Substitutions in a minibinder against a CBS domain-containing protein

The target was a CBS domain-containing protein from Endozoicomonadaceae.

Target sequence: MNAHIQVRDYLLYDPPVIYGHTPLSEATELLCRHHLTGLPVVDEHKKLIGFLSEQDCIQKLLGSSYHCDFDVLASDVMRKEVLTASPSESIITLAESMQNNKPKIYPVVEDGRLIGVIGRTQILTALREQLKARQVPV

Starting binder sequence: DRPGETPEEQRERHRRWLLAFIKDLKEEFPRDQRFARANLDRQLGRRPDPGESPEERRERQRRAVEEYERRVADNRRDYRDDLAVLRALAQ

Co-folded model of the target and the binder:
Amino acid sequence: MNAHIQVRDYLLYDPPVIYGHTPLSEATELLCRHHLTGLPVVDEHKKLIGFLSEQDCIQKLLGSSYHCDFDVLASDVMRKEVLTASPSESIITLAESMQNNKPKIYPVVEDGRLIGVIGRTQILTALREQLKARQVPV
Amino acid sequence: DRPGETPEEQRERHRRWLLAFIKDLKEEFPRDQRFARANLDRQLGRRPDPGESPEERRERQRRAVEEYERRVADNRRDYRDDLAVLRALAQ
């Protein structure tokens, strides 16, 4: 068994972030541009204050008219109780916890400050690398 | 590895979360495609910017369509590639 693989080894550092006052339309464009399933919402000190998921945006966009996009802010839609990961956490343990009804992307925080995100793409990269190192004779 | 876990228990644990990932992928792909289309529809319905000419509006809408087409293709490629990885891991 190789050394314990940590979240810090595969997380996406310095992700795009938004603020509570960010318009939902801007947040939606960021999700599309960066291929992310969610965006952390932070205060001016980079403390995590919420999380805005692609699913939450889809539900709002499908249920709203064109005019609602101008008045809707991230703080109106975001989840305020957010499951997070720590940078020292095992990536395999995190992957196993991503079962039924659990988030698909986690803010990574250290002492309340956001340092990154980790989602399915990063976890699948780590799993593929672990399996190649163990499965195939060279 | 978990303490006290037999090889059979570990194999079953890995199988279970691999199946969960596959299930999630199959559910997420159509949602991702709906999200891309909802975003396009919002952009096409946006009012003209102040001072925007009809030609500038058409160009903005053309770029929105191109971005949508790129996102749909990216979503489809990612779905195919991720599914292949998960299936290989399940062998």

All structures and binding effects described here were predicted by computation, not measured.

Trial 1. R42Y/R71Y was predicted to bind better than the starting design. On the binder's first helix, Tyr42 kept the arginine's contact with target Leu61 and also reached Ser25. On the second, Tyr71 traded a salt bridge with target Glu54 for packing against Cys32 and His35. Aromatic rings plausibly covered these surfaces better, although neither substitution could be credited alone. Both were carried forward in the new incumbent, the best design so far.

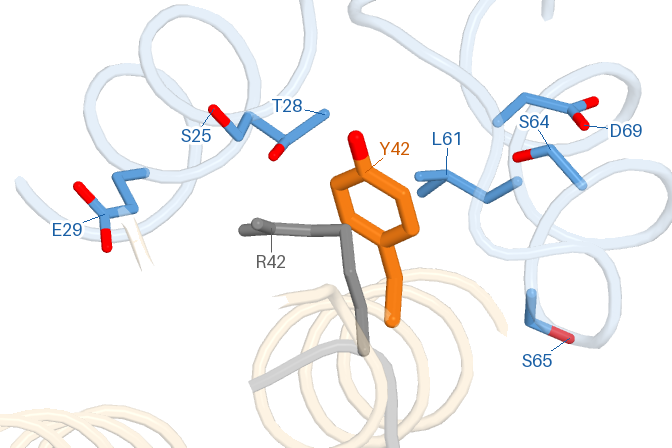
R42Y near target Ser25 and Leu61, with the old side chain gray, the new one orange and target residues blue. Each close-up shows one of several predicted models, with close polar atoms joined by dashes; only those that persist from model to model count as bonds in the text.

Trial 2. F35M was flagged as a possible affinity loss. On the first helix, binder Phe35 had nestled among target Thr28, Leu31, Cys32, Glu54, Ile58 and Leu61. Methionine touched only Glu54, Gln55 and Ile58, and binder Asn39 lost its hydrogen bond to target Thr28. A flexible chain probably filled this largely nonpolar patch less well than a broad ring.

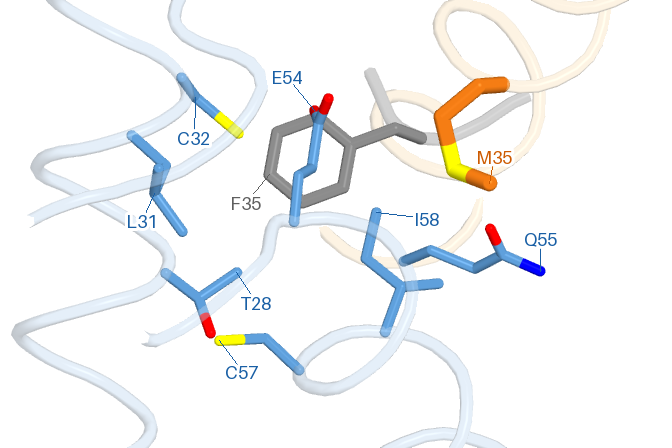
F35M beside target Leu31, Glu54 and Ile58.

Trial 3. Given F35N/N39E, predicted binding dropped sharply. The pair removed both the ring and the Asn39 amide that had bonded to target Thr28. No reliable bound arrangement emerged, so the new contacts could not be interpreted.

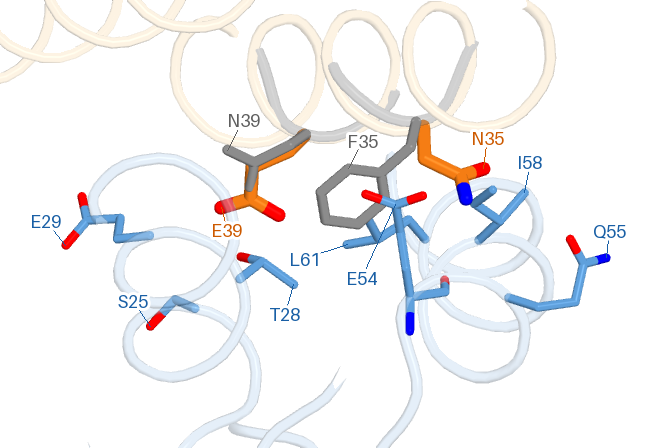
The F35N/N39E variant laid onto the earlier design's pose, near target Thr28 and Ile58.

Trial 4. L89Y left the modelled complex about as stable as before. Near the end of the binder's second helix, leucine had touched target Leu127 and Leu131, whereas tyrosine kept only Leu131. Binder Trp17 gained contact with target Ile123, perhaps compensating. The incumbent kept its leucine.

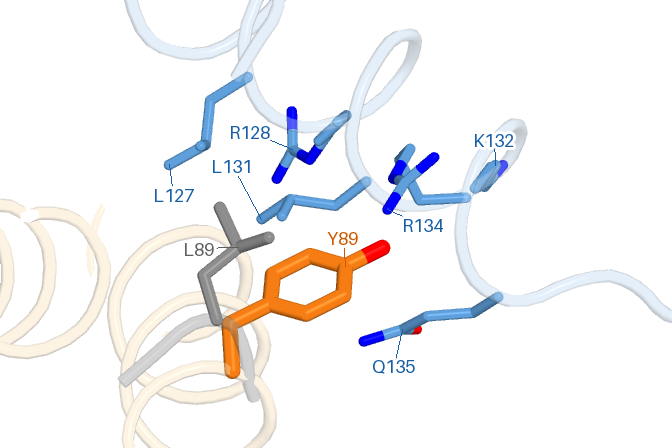
L89Y beside target Leu127 and Leu131.

Trial 5. With D24N, predicted affinity was severely compromised. Asp24, on the binder's first helix, had formed salt bridges with target Lys104 and Arg120, and without it the binder could not be placed with confidence. Because asparagine preserves roughly the shape of aspartate, the missing negative charge was the likely cause.

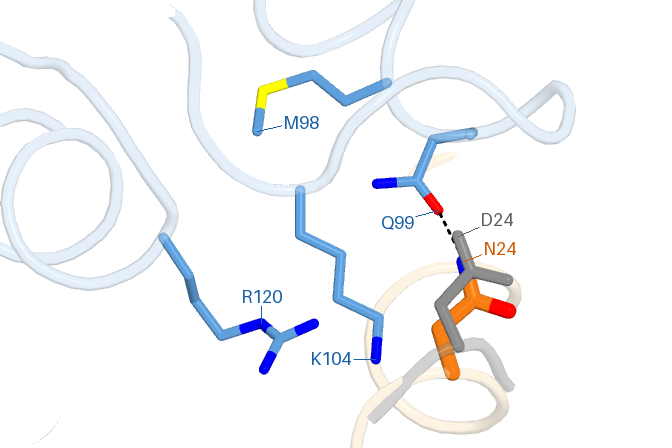
D24N near target Lys104 and Arg120.

Trial 6. The binder bearing F35N/N39L performed like the incumbent in the predictions. Asn35 hydrogen-bonded to target Gln55 and touched Ile58. Leu39 gave up the hydrogen bond to target Thr28 but lay against Thr28, Cys32, Glu54 and Ile58, so it may have covered some of the surface vacated by the ring. The pair was not kept.

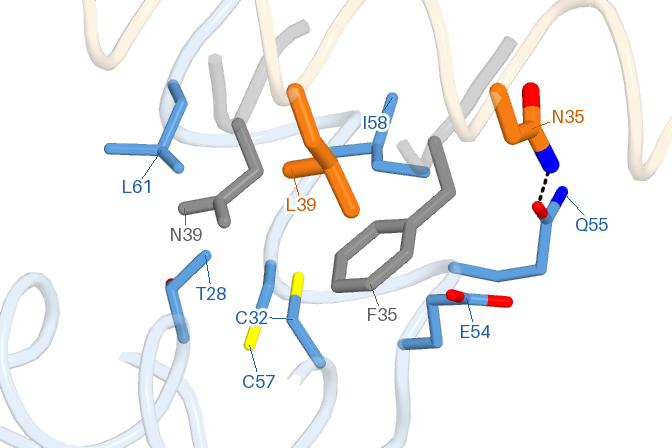
F35N/N39L among target Thr28, Gln55 and Ile58.

Trial 7. For E67D, the computed call was much better. On the binder's second helix, glutamate had merely rested against target Arg33, while aspartate added a salt bridge. The shorter side chain apparently positioned the same charge more favorably, even though binder Arg63 now also lay near that positive target residue. E67D joined the tyrosines in the new incumbent.

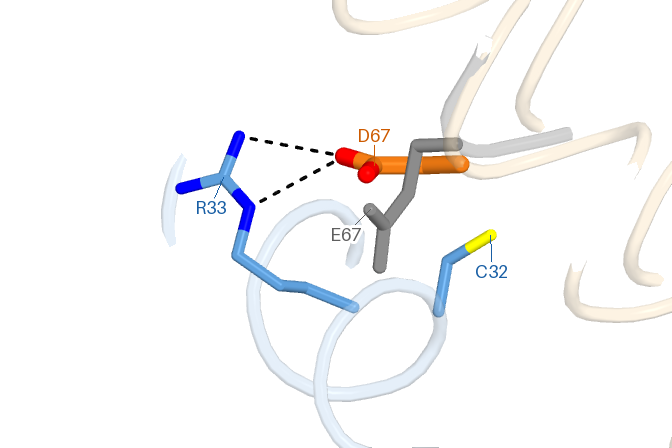
E67D beside target Cys32 and Arg33.

Trial 8. D82L raised a flag for a possible large affinity loss. At this second-helix position, both side chains touched target Leu124, so leucine might have seemed the natural partner. Further away, binder Phe35 and Ala38 lost contact with target Leu61. The local contacts did not explain the size of the loss.

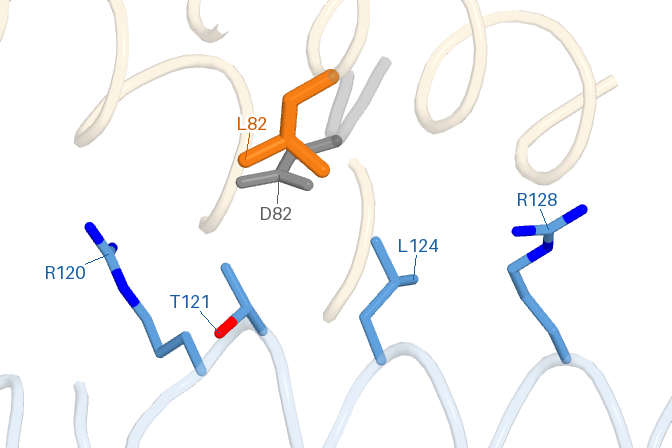
D82L near target Arg120, Leu124 and Arg128.

Trial 9. Predicted binding stayed level with D74K. Asp74, on the binder's second helix, had only grazed target His35, and the longer lysine settled against it. Tolerance of a charge reversal suggested a peripheral position, and the incumbent stood.

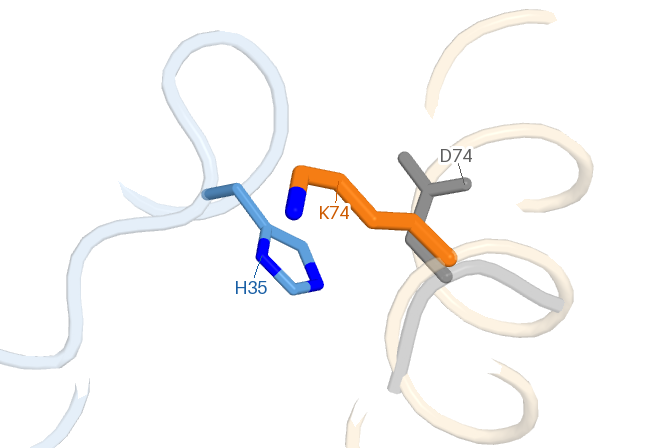
D74K beside target His35.

Trial 10. F35N/Q43L strongly destabilized the modelled complex. Asn35 retained only target Glu54 and Ile58 from the ring's contacts. On the same helix, Gln43 had hydrogen-bonded to target Thr28 and the Ser25 backbone, which a leucine side chain cannot do; Leu43 instead leaned on Thr28 and Glu29. Either substitution could have contributed.

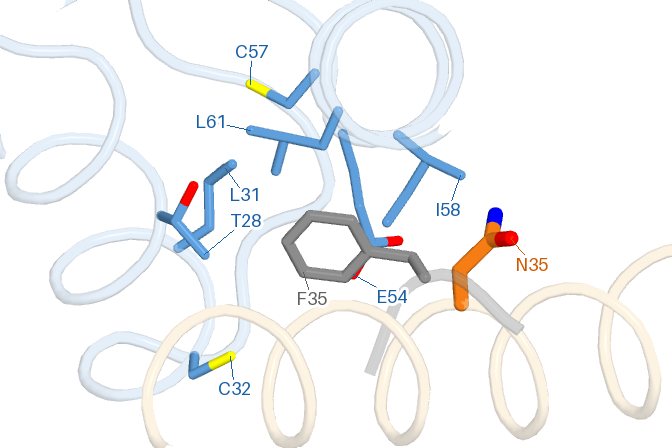
F35N near target Glu54 and Ile58.

Trial 11. Predicted affinity suffered badly with F35S. Serine made no lasting contact with the target, the binder shifted, and its Ala38 and Asn39 lost their hold on target Leu61 and Thr28, respectively. This single substitution suggested that the ring also kept its neighbors in place.

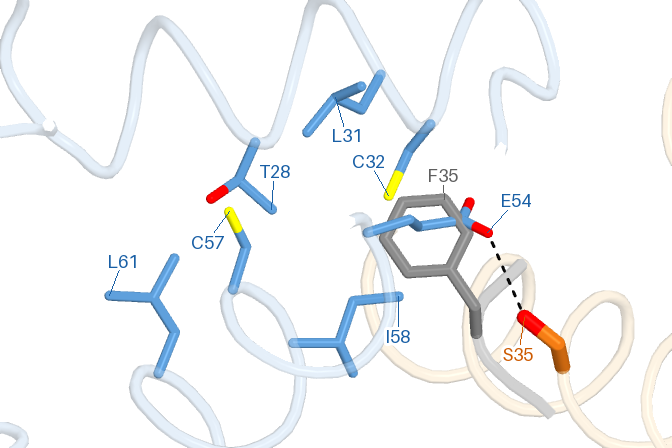
F35S near target Thr28, Leu31 and Ile58.

Trial 12. The binder bearing Y42N was predicted to underperform the incumbent. Asparagine kept target Leu61 and reached Tyr66 but lost Ser25, while binder Gln43 lost its hydrogen bond to target Thr28. The larger tyrosine probably supported this end of the helix better.

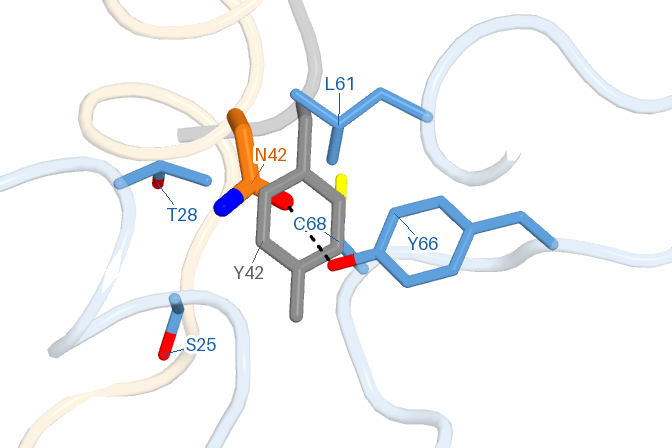
Y42N among target Ser25, Leu61 and Tyr66.

Trial 13. For Y71R, the predicted call was far worse. Tyrosine had lain against target Cys32 and His35 and, in this incumbent, hydrogen-bonded to Glu54. Arginine kept that packing, formed a salt bridge with Glu54 and bonded to the Leu31 backbone, all of which looked favorable. However, binder Phe35 lost target Thr28 and Leu31, suggesting that arginine disturbed the adjoining patch. This reversal supported a contribution from Tyr71 itself.

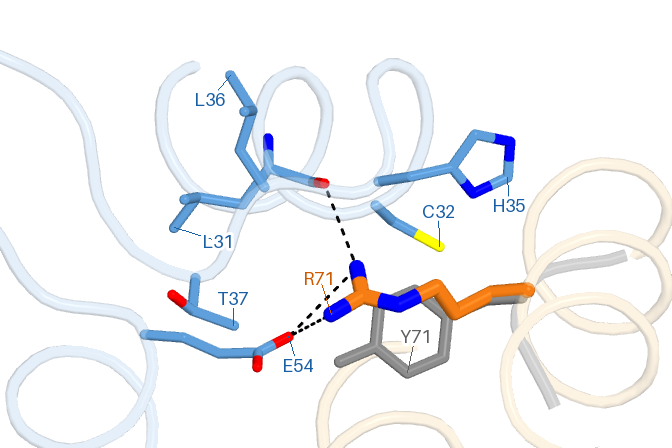
Y71R among target Cys32, His35 and Glu54.

Trial 14. L25E/N39L was flagged for a possible steep fall in affinity. On the binder's first helix, Leu25 had only brushed target Arg120, while Asn39 had bonded to Thr28. A glutamate near an arginine might have seemed attractive, but the complex could not be modelled reliably, leaving the cause unresolved.

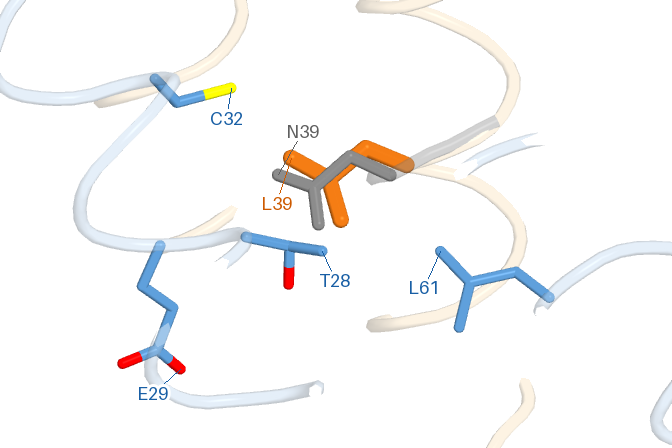
N39L near target Thr28 and Cys32.

Trial 15. Given N39L/D81E, expected binding fell steeply. Asp81, on the binder's second helix, had scarcely met target Arg128, and again no dependable bound structure emerged. Losing the Asn39 hydrogen bond was a shared suspect with trial 14, but N39L was never tried alone and had been tolerated alongside F35N.

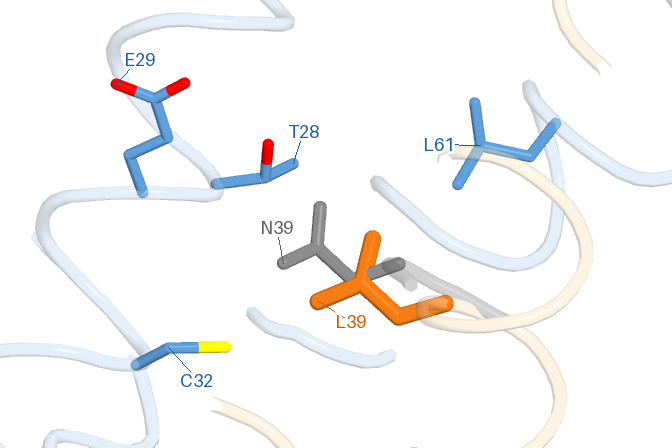
N39L near target Thr28, Glu29 and Leu61.

Trial 16. F35N/D78V greatly weakened the predicted complex. Of the ring's target partners, Asn35 kept only Glu54. Position 78, on the binder's second helix, went from skimming target His35 to skimming Thr121. Lost packing at position 35 seemed the likelier cause, although the effects were not separated.

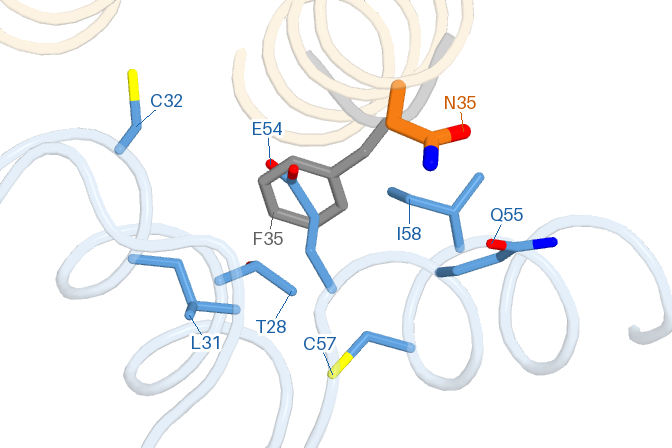
F35N near target Leu31, Glu54 and Ile58.

Trial 17. With F35L/A88G, computed affinity was heavily compromised. Leu35 touched only target Gln55 and Ile58, so a nonpolar side chain did not by itself reproduce the ring's reach. Gly88 lost alanine's marginal contact with target Leu131 and may also have loosened the binder's second helix, since glycine favors helices poorly.

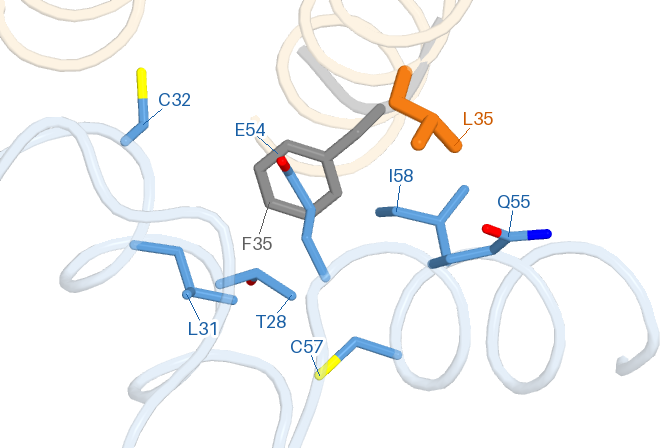
F35L beside target Gln55 and Ile58.

Trial 18. The binder bearing Q43L/D82F fell far short of the incumbent in the predictions. Leu43 exchanged the hydrogen bonds to target Ser25 and Thr28 for contact with Glu29. Phe82 kept target Leu124 and added Arg120, but binder Phe35 slipped off Thr28 and Leu31. Neither substitution could be blamed alone.

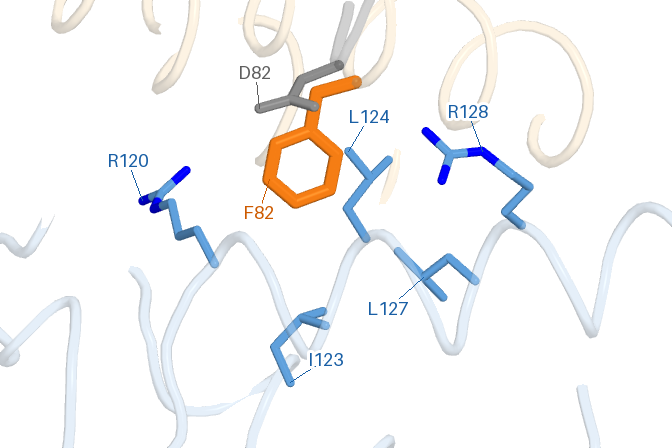
D82F beside target Arg120 and Leu124.

The best design overall came from trial 7 and carried R42Y/E67D/R71Y. It was predicted to bind far better than the starting design, with a confidently modelled interface.

Final binder sequence: DRPGETPEEQRERHRRWLLAFIKDLKEEFPRDQRFARANLDYQLGRRPDPGESPEERRERQRRAVEDYERYVADNRRDYRDDLAVLRALAQ

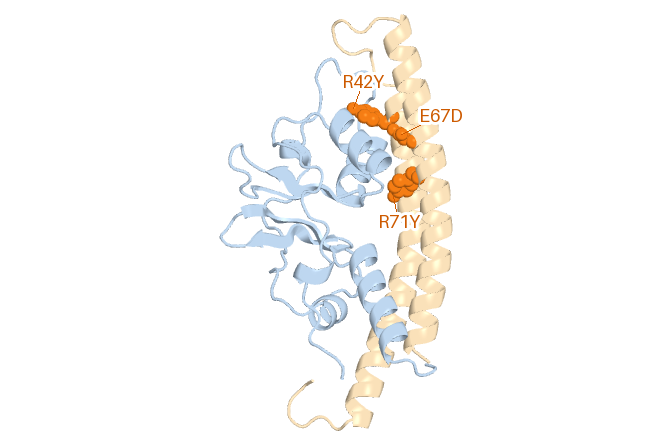
The final complex, with the target pale blue, the binder pale orange and side chains that differ from the start as orange spheres.

Against this target, the predictions favored a broad aromatic ring at binder position 35, over target Leu31, Ile58 and Leu61, supported by tyrosine at 42 against Ser25 and Leu61 and tyrosine at 71 against Cys32, His35 and Glu54. They also favored aspartate at 67 for target Arg33 and at 24 for the positive Lys104 and Arg120. The binder's Asn39 and Gln43 supplied hydrogen bonds around target Thr28, although neither was substituted alone. Binder Trp17, Phe21, Leu86 and Leu89 covered the patch around target Leu124 and Leu127, but only position 89 was varied among them, and it tolerated tyrosine. Position 74 tolerated a charge reversal.

The predictions disfavored neutralizing Asp24, making Asp82 hydrophobic, shrinking Tyr42 to asparagine and restoring arginine at 71, despite its salt bridge. They also disfavored replacing Phe35, which broke even only when asparagine there was paired with leucine at 39.